Minibinder variants against RecQ-mediated genome instability protein 2

Target, RecQ-mediated genome instability protein 2 (RMI2): MAAPTDSLSVSGPTAVRLPRSPPIKVLAEQLRRDAEGGPGSWRLSRAAVGREPLELRAVWMQGTVVEAGGGVARLRDPSGSFSVRGLERVPRGRPCLVPGKYVMVMGVIQACSPEPCLQAVKMTDLSDNPLHESLWELEVEDLHRHIYSLDDVGTGD

Starting binder, 80 residues: MELFVYQVVRMIKYFLEDWLDEGTLEETLEVVRFLGEDYISPSKHGFPDFDKNKKEILKQIKETVGVSDEVLEEFKKIIN

Folding the sequences together gives this model.
């Protein structure tokens, strides 16, 4: 009798199907300009910070909602625009789908050009603290310069 | 360094918040274990300053994320 309780546990933590690796924080323009590959094999070139290319499986992106409807939203970060789909399946429903809200999206890359597109795993409203928006670009730059690049520790010698 | 702690704690906060708000304790603990094994272990995921900042990270998990004692103890097991 699986249906009477209407899949109560389907939206639990493991039912969200979280990525097996930590999400990588990126800006829209990084994906549009510097990412290549296809589903399951996206790679990000990082020559601008002097690092080896980074494999991308799940990403963490942030942006202001420009438009939304039908489980899809278009967002804008300081570098450009990206779209997100599958929002009807994320745990917190659609509280973030209001133009003007600043949100975080964890998702899997579906396309990188001409406009990045994600299949959402999670979306969260960040509007309650404006520092999240004001720090985002610096946060992403710092991670790619100092954190994500540390796995390539042999090149400094 | 302080930015590094901020970034790690934000990842934990926003990854967990749905389960802290809507999940059972056991569902939340399952997510914490999953995070520890696959997401927040410094040795697995390229956070080399994590070990140096364990105490501050645990403090921020308690104070900023606002987890229960049971959830905090699970993080302590993972971060050890």
């Amino acid at each position: 009798m699986a249906a009477p309780t209407d899949s109560l546990s389907v939206s639990g933590p493991t039912a969200v199907r979280l990525p097996r690796s930590p999400p990588i924080k990126v800006l829209a323009e990084q994906l549009r300009r510097d990412a290549e590959g296809g589903p399951g094999s996206w790679r990000l070139s990082r020559a601008a910070v002097g690092r080896e290319p980074l494999e991308l499986r799940a990403v963490w992106m942030q942006g202001t909602v420009v438009e939304a409807g039908g489980g899809v939203a278009r967002l804008r970060d300081p570098s450009g625009s990206f779209s997100v789909r599958g929002l009807e399946r994320v745990p917190r429903g659609r509280p973030c789908l209001v133009p003007g809200k600043y949100v975080m999206v964890m998702g899997v890359i579906q396309a990188c050009s001409p406009e990045p597109c994600l299949q959402a795993v999670k979306m969260t409203d960040l509007s309650d603290n404006p520092l999240h928006e004001s720090l985002w670009e610096l946060e992403v730059e710092d991670l790619h310069r100092h954190i994500y690049s540390l796995d390539d520790v042999g090149t400094g010698d | 360094m302080e930015l590094f702690v901020y970034q790690v704690v934000r990842m934990i906060k926003y990854f967990l918040e749905d389960w802290l708000d809507e999940g059972t304790l056991e569902e939340t603990l399952e997510v914490v274990r999953f995070l520890g094994e696959d997401y927040i272990s410094p040795s697995k995921h390229g956070f080399p300053d994590f070990d140096k900042n364990k105490k501050e990270i645990l403090k921020q998990i308690k104070e900023t994320v606002g987890v229960s004692d049971e959830v905090l103890e699970e993080f302590k097991k993972i971060i050890n």

The site spans three parts of the target: a proline-rich loop around L18, a strand surface bearing W60, M106, K122 and T124, and a helical stretch that includes H132, E139, L143 and I147. Target R92 sits on a neighboring loop. The binder's first helix touches all three parts, while its second meets the proline-rich loop through F34 and Y39.

All structures and binding outcomes here are computed predictions, and none has been measured. Each step makes one mutation in the incumbent, the best binder so far.

Step 1. E22Y replaces a first-helix glutamate that has no stable contact with the target. The variant is predicted to bind about equally, and the incumbent stays. The tyrosine only grazes target P13 and R92, probably burying too little of its ring to matter.

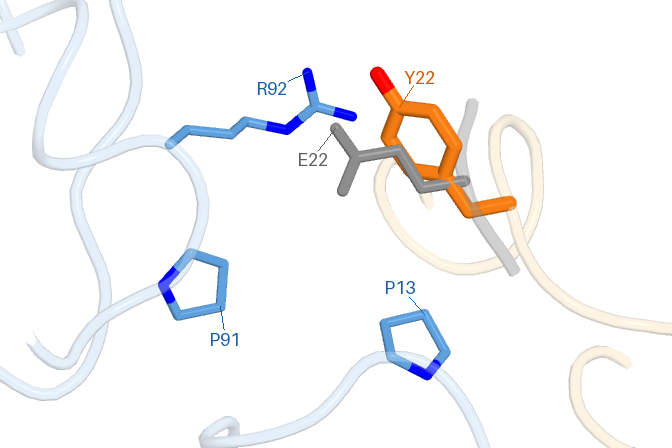
E22Y near target P13, P91 and R92, with the old side chain gray, the new one orange and target residues blue. Dashes in these pictures mark polar contacts in a single prediction; only those that persist from model to model count as bonds in the text.

Step 2. E17S shortens a first-helix glutamate that hydrogen-bonds to target T124. The modelled interaction is weakened, and the mutation is dropped. No reliable pose emerges, but serine may be too short to keep that bond.

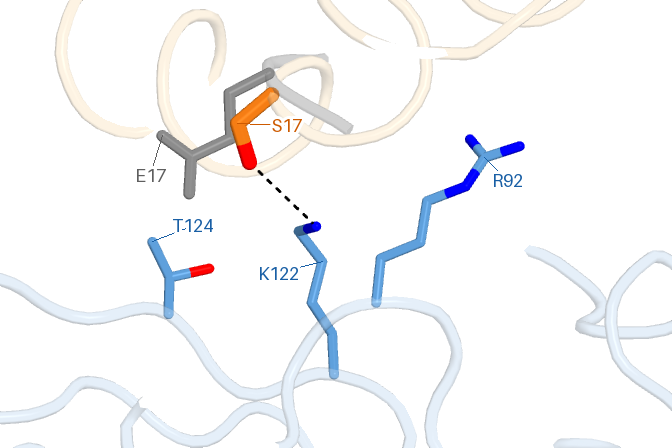
E17S with target R92, K122 and T124.

Step 3. E22V puts a small branched side chain in place of the unengaged binder E22. Compared with the incumbent, it produces equivalent predicted binding and is not kept. Valine just brushes target P13. Together with the tyrosine result, this suggests a position at the margin of the interface.

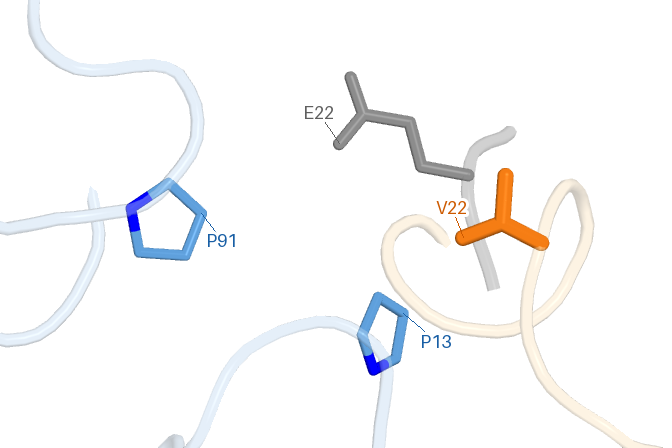
E22V with target P13 and P91.

Step 4. F15L changes a first-helix phenylalanine that rests against target L18 and M106. The variant is predicted to bind better and becomes the incumbent. Leucine keeps the M106 contact, and binder E17, W19 and F34 gain contacts with target K122, L18 and R20, respectively, although binder Q7 loses its hydrogen bond to the target E139 backbone. The smaller hydrophobic side chain may let its neighbors settle closer.

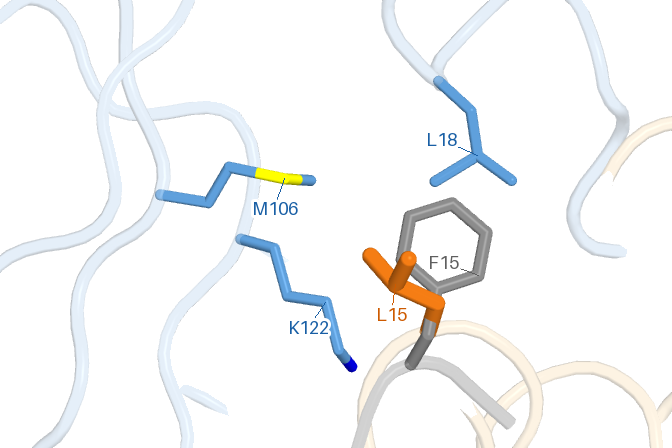
F15L with target L18, M106 and K122.

Step 5. E17K reverses the charge of a residue that now lies against target K122, forms a salt bridge with it and hydrogen-bonds to target T124. The computed interaction is weakened, so glutamate stays. The variant cannot be placed with confidence. Losing those bonds and putting a positive charge beside K122 are plausible causes.

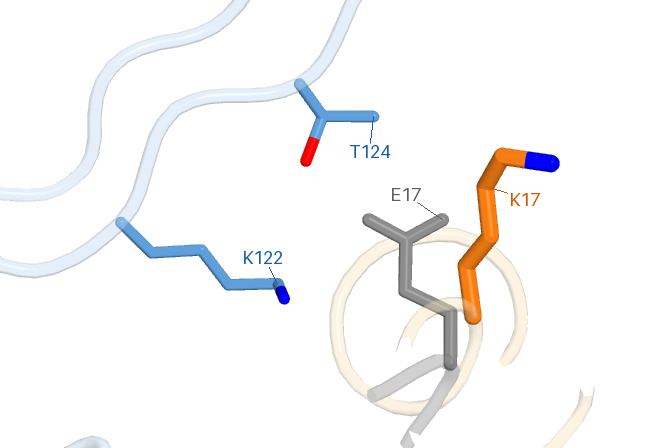
E17K with target K122 and T124.

Step 6. Y14R replaces a first-helix tyrosine that nestles against target W60, T124 and L126, with hydrogen bonds to target H132 and, through its backbone, K122. The mutation produces far looser predicted binding and is rejected. There is no dependable pose to inspect, but a flexible, charged arginine is probably a poor substitute for a ring on this largely nonpolar patch.

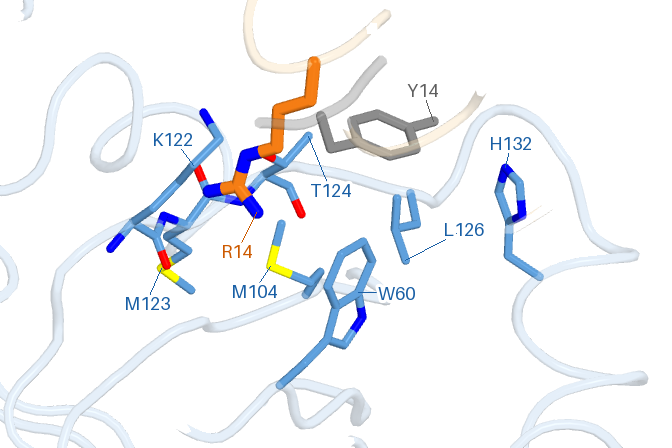
Y14R laid onto the earlier design's pose, with target W60, K122, T124, L126 and H132.

Step 7. D18L removes a first-helix aspartate that forms salt bridges with target R92 and K122. The variant is expected to bind far worse and is discarded. Its placement is uncertain, though the likely cost is the exchange of a complementary charge for a hydrocarbon between basic side chains.

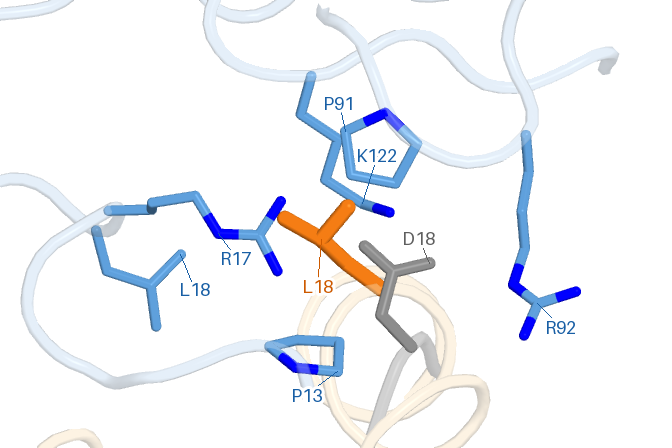
D18L laid onto the earlier design's pose, with target L18, R92 and K122.

Step 8. S43Y enlarges a second-helix serine that makes no lasting target contact. The modelled interaction is greatly strengthened, and the mutation joins F15L in the incumbent. The tyrosine lies against target L143 and I147, and covering this hydrophobic helix surface probably explains much of the gain. Other contacts shift too. Binder L3 meets target L138, while binder Q7 and F47 engage target D142. Binder R10, H45 and P48 lose their packing against target H132, D152 and I147, respectively.

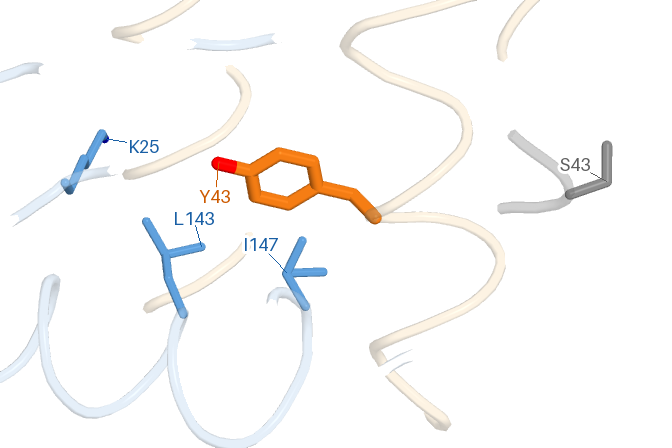
S43Y with target K25, L143 and I147, the old binder laid onto the new pose.

Step 9. W19Y swaps the first-helix tryptophan that touches target V10 and L18. Predicted binding is equivalent to the incumbent's, so tryptophan remains. The tyrosine contacts target T14 and hydrogen-bonds to the backbone of target A15 and R17, while binder F34 picks up target V16. The new contacts appear to offset the lost packing.

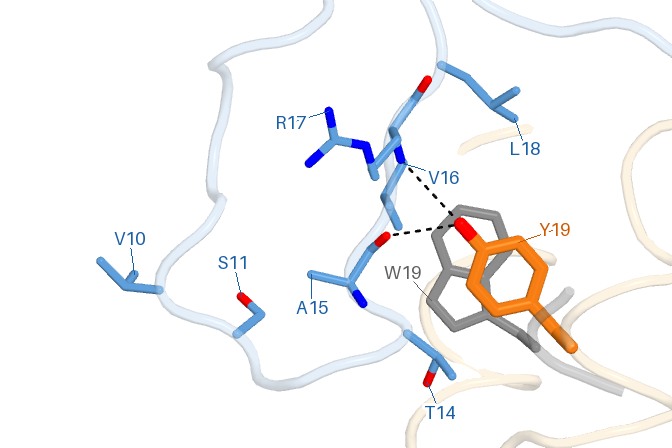
W19Y with target V10, T14, A15, R17 and L18.

Step 10. G46N adds a side chain where a second-helix glycine skims target H146, I147 and L150. The variant is predicted to bind about as well and is not carried forward. Asparagine leans on target I147, and binder W19 loses target V10. A polar amide presumably gains little against isoleucine.

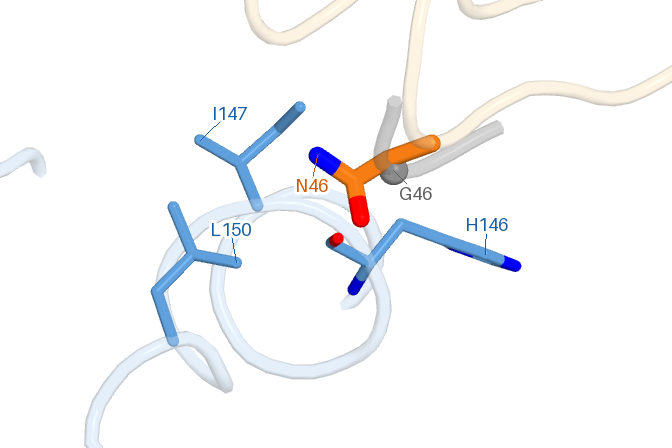
G46N with target H146, I147 and L150.

Step 11. E17S returns, now in a binder whose E17 has only a salt bridge with target K122. The computed interaction is preserved, and the incumbent stands. Serine hardly reaches K122, binder E22 gains a salt bridge with target R92, and binder Q7 loses its hydrogen bond to target D142. The contrast with step 2 may arise because there is no bond to target T124 to lose here, or because binder Y43 now supports the interface.

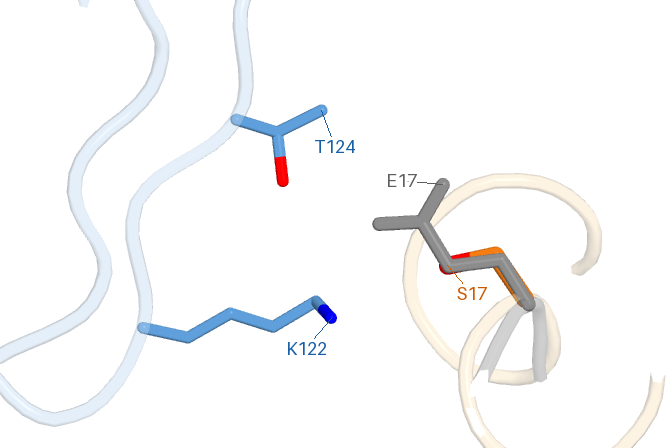
E17S with target K122 and T124.

Step 12. F34L trims a second-helix ring that contacts target L8, L18 and R20. It produces equivalent predicted binding and is set aside. Leucine retains only target L18, which may be the contact that counts. Elsewhere, binder R10 regains target H132, binder W19 trades target V10 for P13, and binder Q7 loses its bond to target D142.

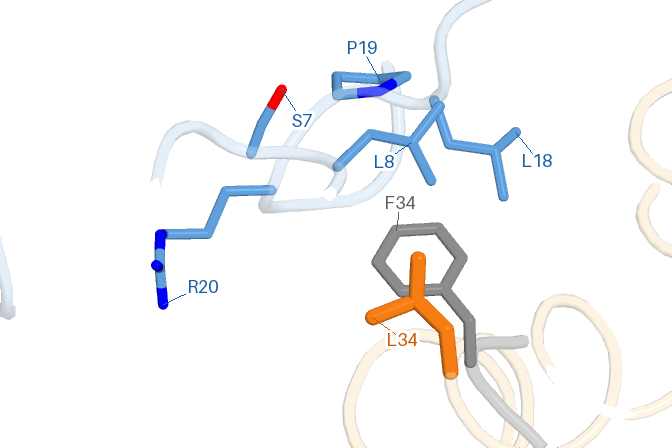
F34L with target L8, L18 and R20.

Step 13. R10K alters a first-helix arginine that hydrogen-bonds to target Q62 and forms a salt bridge with target E139, close to the like charge of target K25. The variant is predicted to bind better and becomes the incumbent. Lysine keeps both bonds, remains near K25 and adds packing against target H132 and E139. Binder Y14 and L15 gain packing with target H132 and K122, respectively, while binder W19 loses target V10. The slimmer cation probably fits this space more easily.

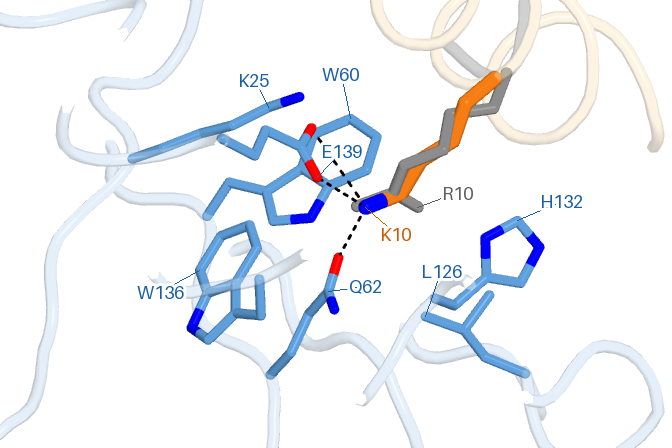
R10K with target K25, Q62, H132 and E139.

Step 14. D38I replaces a second-helix aspartate that is now only in marginal contact with target R20 and P22. The modelled interaction is preserved, and aspartate stays. Isoleucine sits against target S21 and P22, and binder M11 and F47 gain target W60 and L143, respectively. However, binder Y39 loses its packing with target S21, as does binder K10 with target E139, so the changes may cancel.

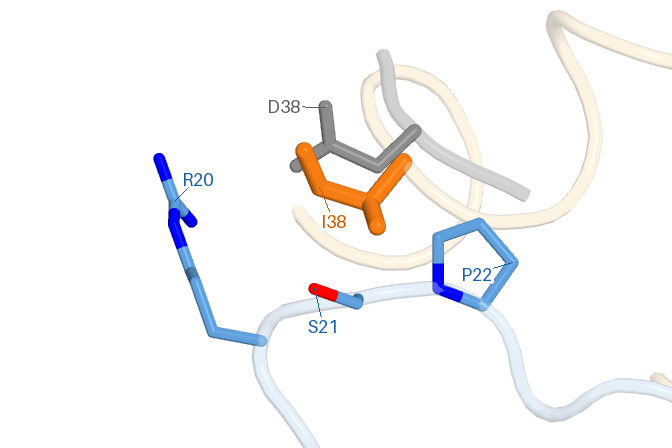
D38I with target R20, S21 and P22.

Step 15. F4D puts an acid in place of a first-helix phenylalanine that only grazes target D142. It produces far looser predicted binding and is rejected. No trustworthy pose results, and so light a contact does not explain the loss. Repulsion from D142 or disruption of the binder's own packing could be responsible.

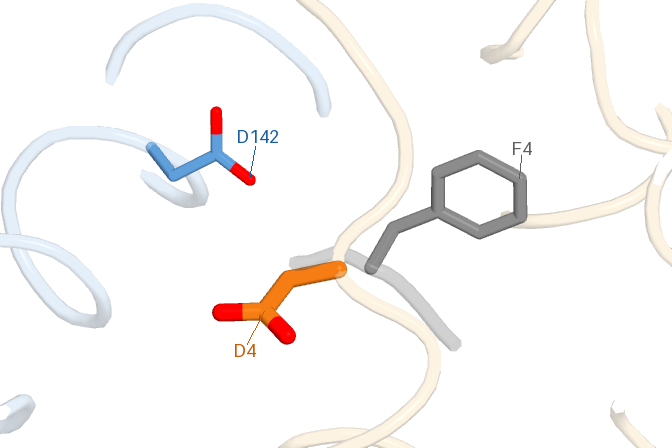
F4D laid onto the earlier design's pose, with target D142.

Step 16. F47I changes a binder loop residue whose ring spans target D142, H146 and I147. The variant is expected to bind worse, so phenylalanine stays. Isoleucine reaches only I147. Binder Q7 gains a hydrogen bond to the target E139 backbone and binder K10 meets target W60, but these apparently do not make up for the ring's broad coverage.

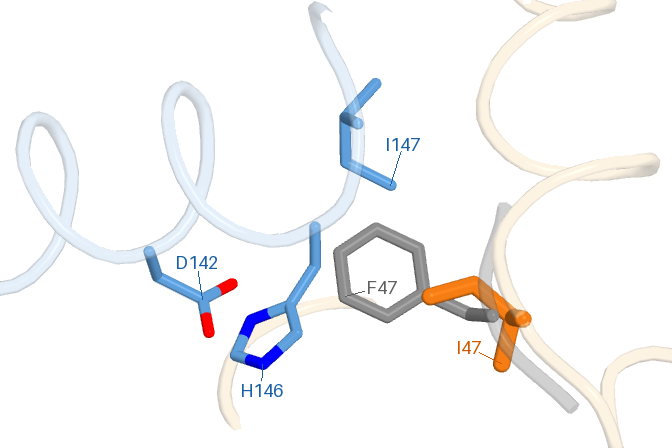
F47I with target D142, H146 and I147.

The best design carries R10K, F15L and S43Y. It has a confidently modelled interface and is predicted to bind far better than the start.

Final binder: MELFVYQVVKMIKYLLEDWLDEGTLEETLEVVRFLGEDYISPYKHGFPDFDKNKKEILKQIKETVGVSDEVLEEFKKIIN

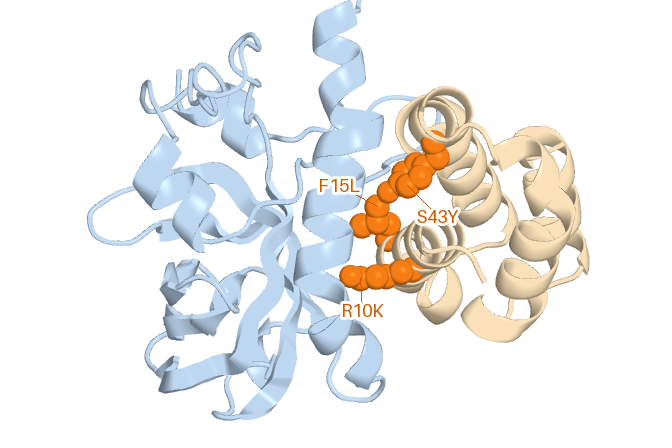
The whole final complex, with the target pale blue, the binder pale orange and the side chains that differ from the start as orange spheres.

Against the target's strands, the predictions favor tyrosine at binder position 14, leucine over phenylalanine at 15, and an acid at 18 to pair with target R92 and K122. Glutamate is the safest choice at binder position 17, where serine is tolerated in only one of two backgrounds. Along the target's helical stretch, they favor lysine over arginine at binder position 10, paired with target E139, and aromatic rings at 43 and 47 to cover target L143, H146 and I147. Binder Y6, Q7, D21 and Y39 also make polar contacts in the final model, but their importance is untested.

The substitutions tried at binder positions 19, 22, 34, 38 and 46 leave predicted binding about level, even when they add contacts. The changes to avoid are aspartate at 4, arginine at 14 and leucine at 18, which carry large predicted losses, followed by lysine at 17 and isoleucine at 47.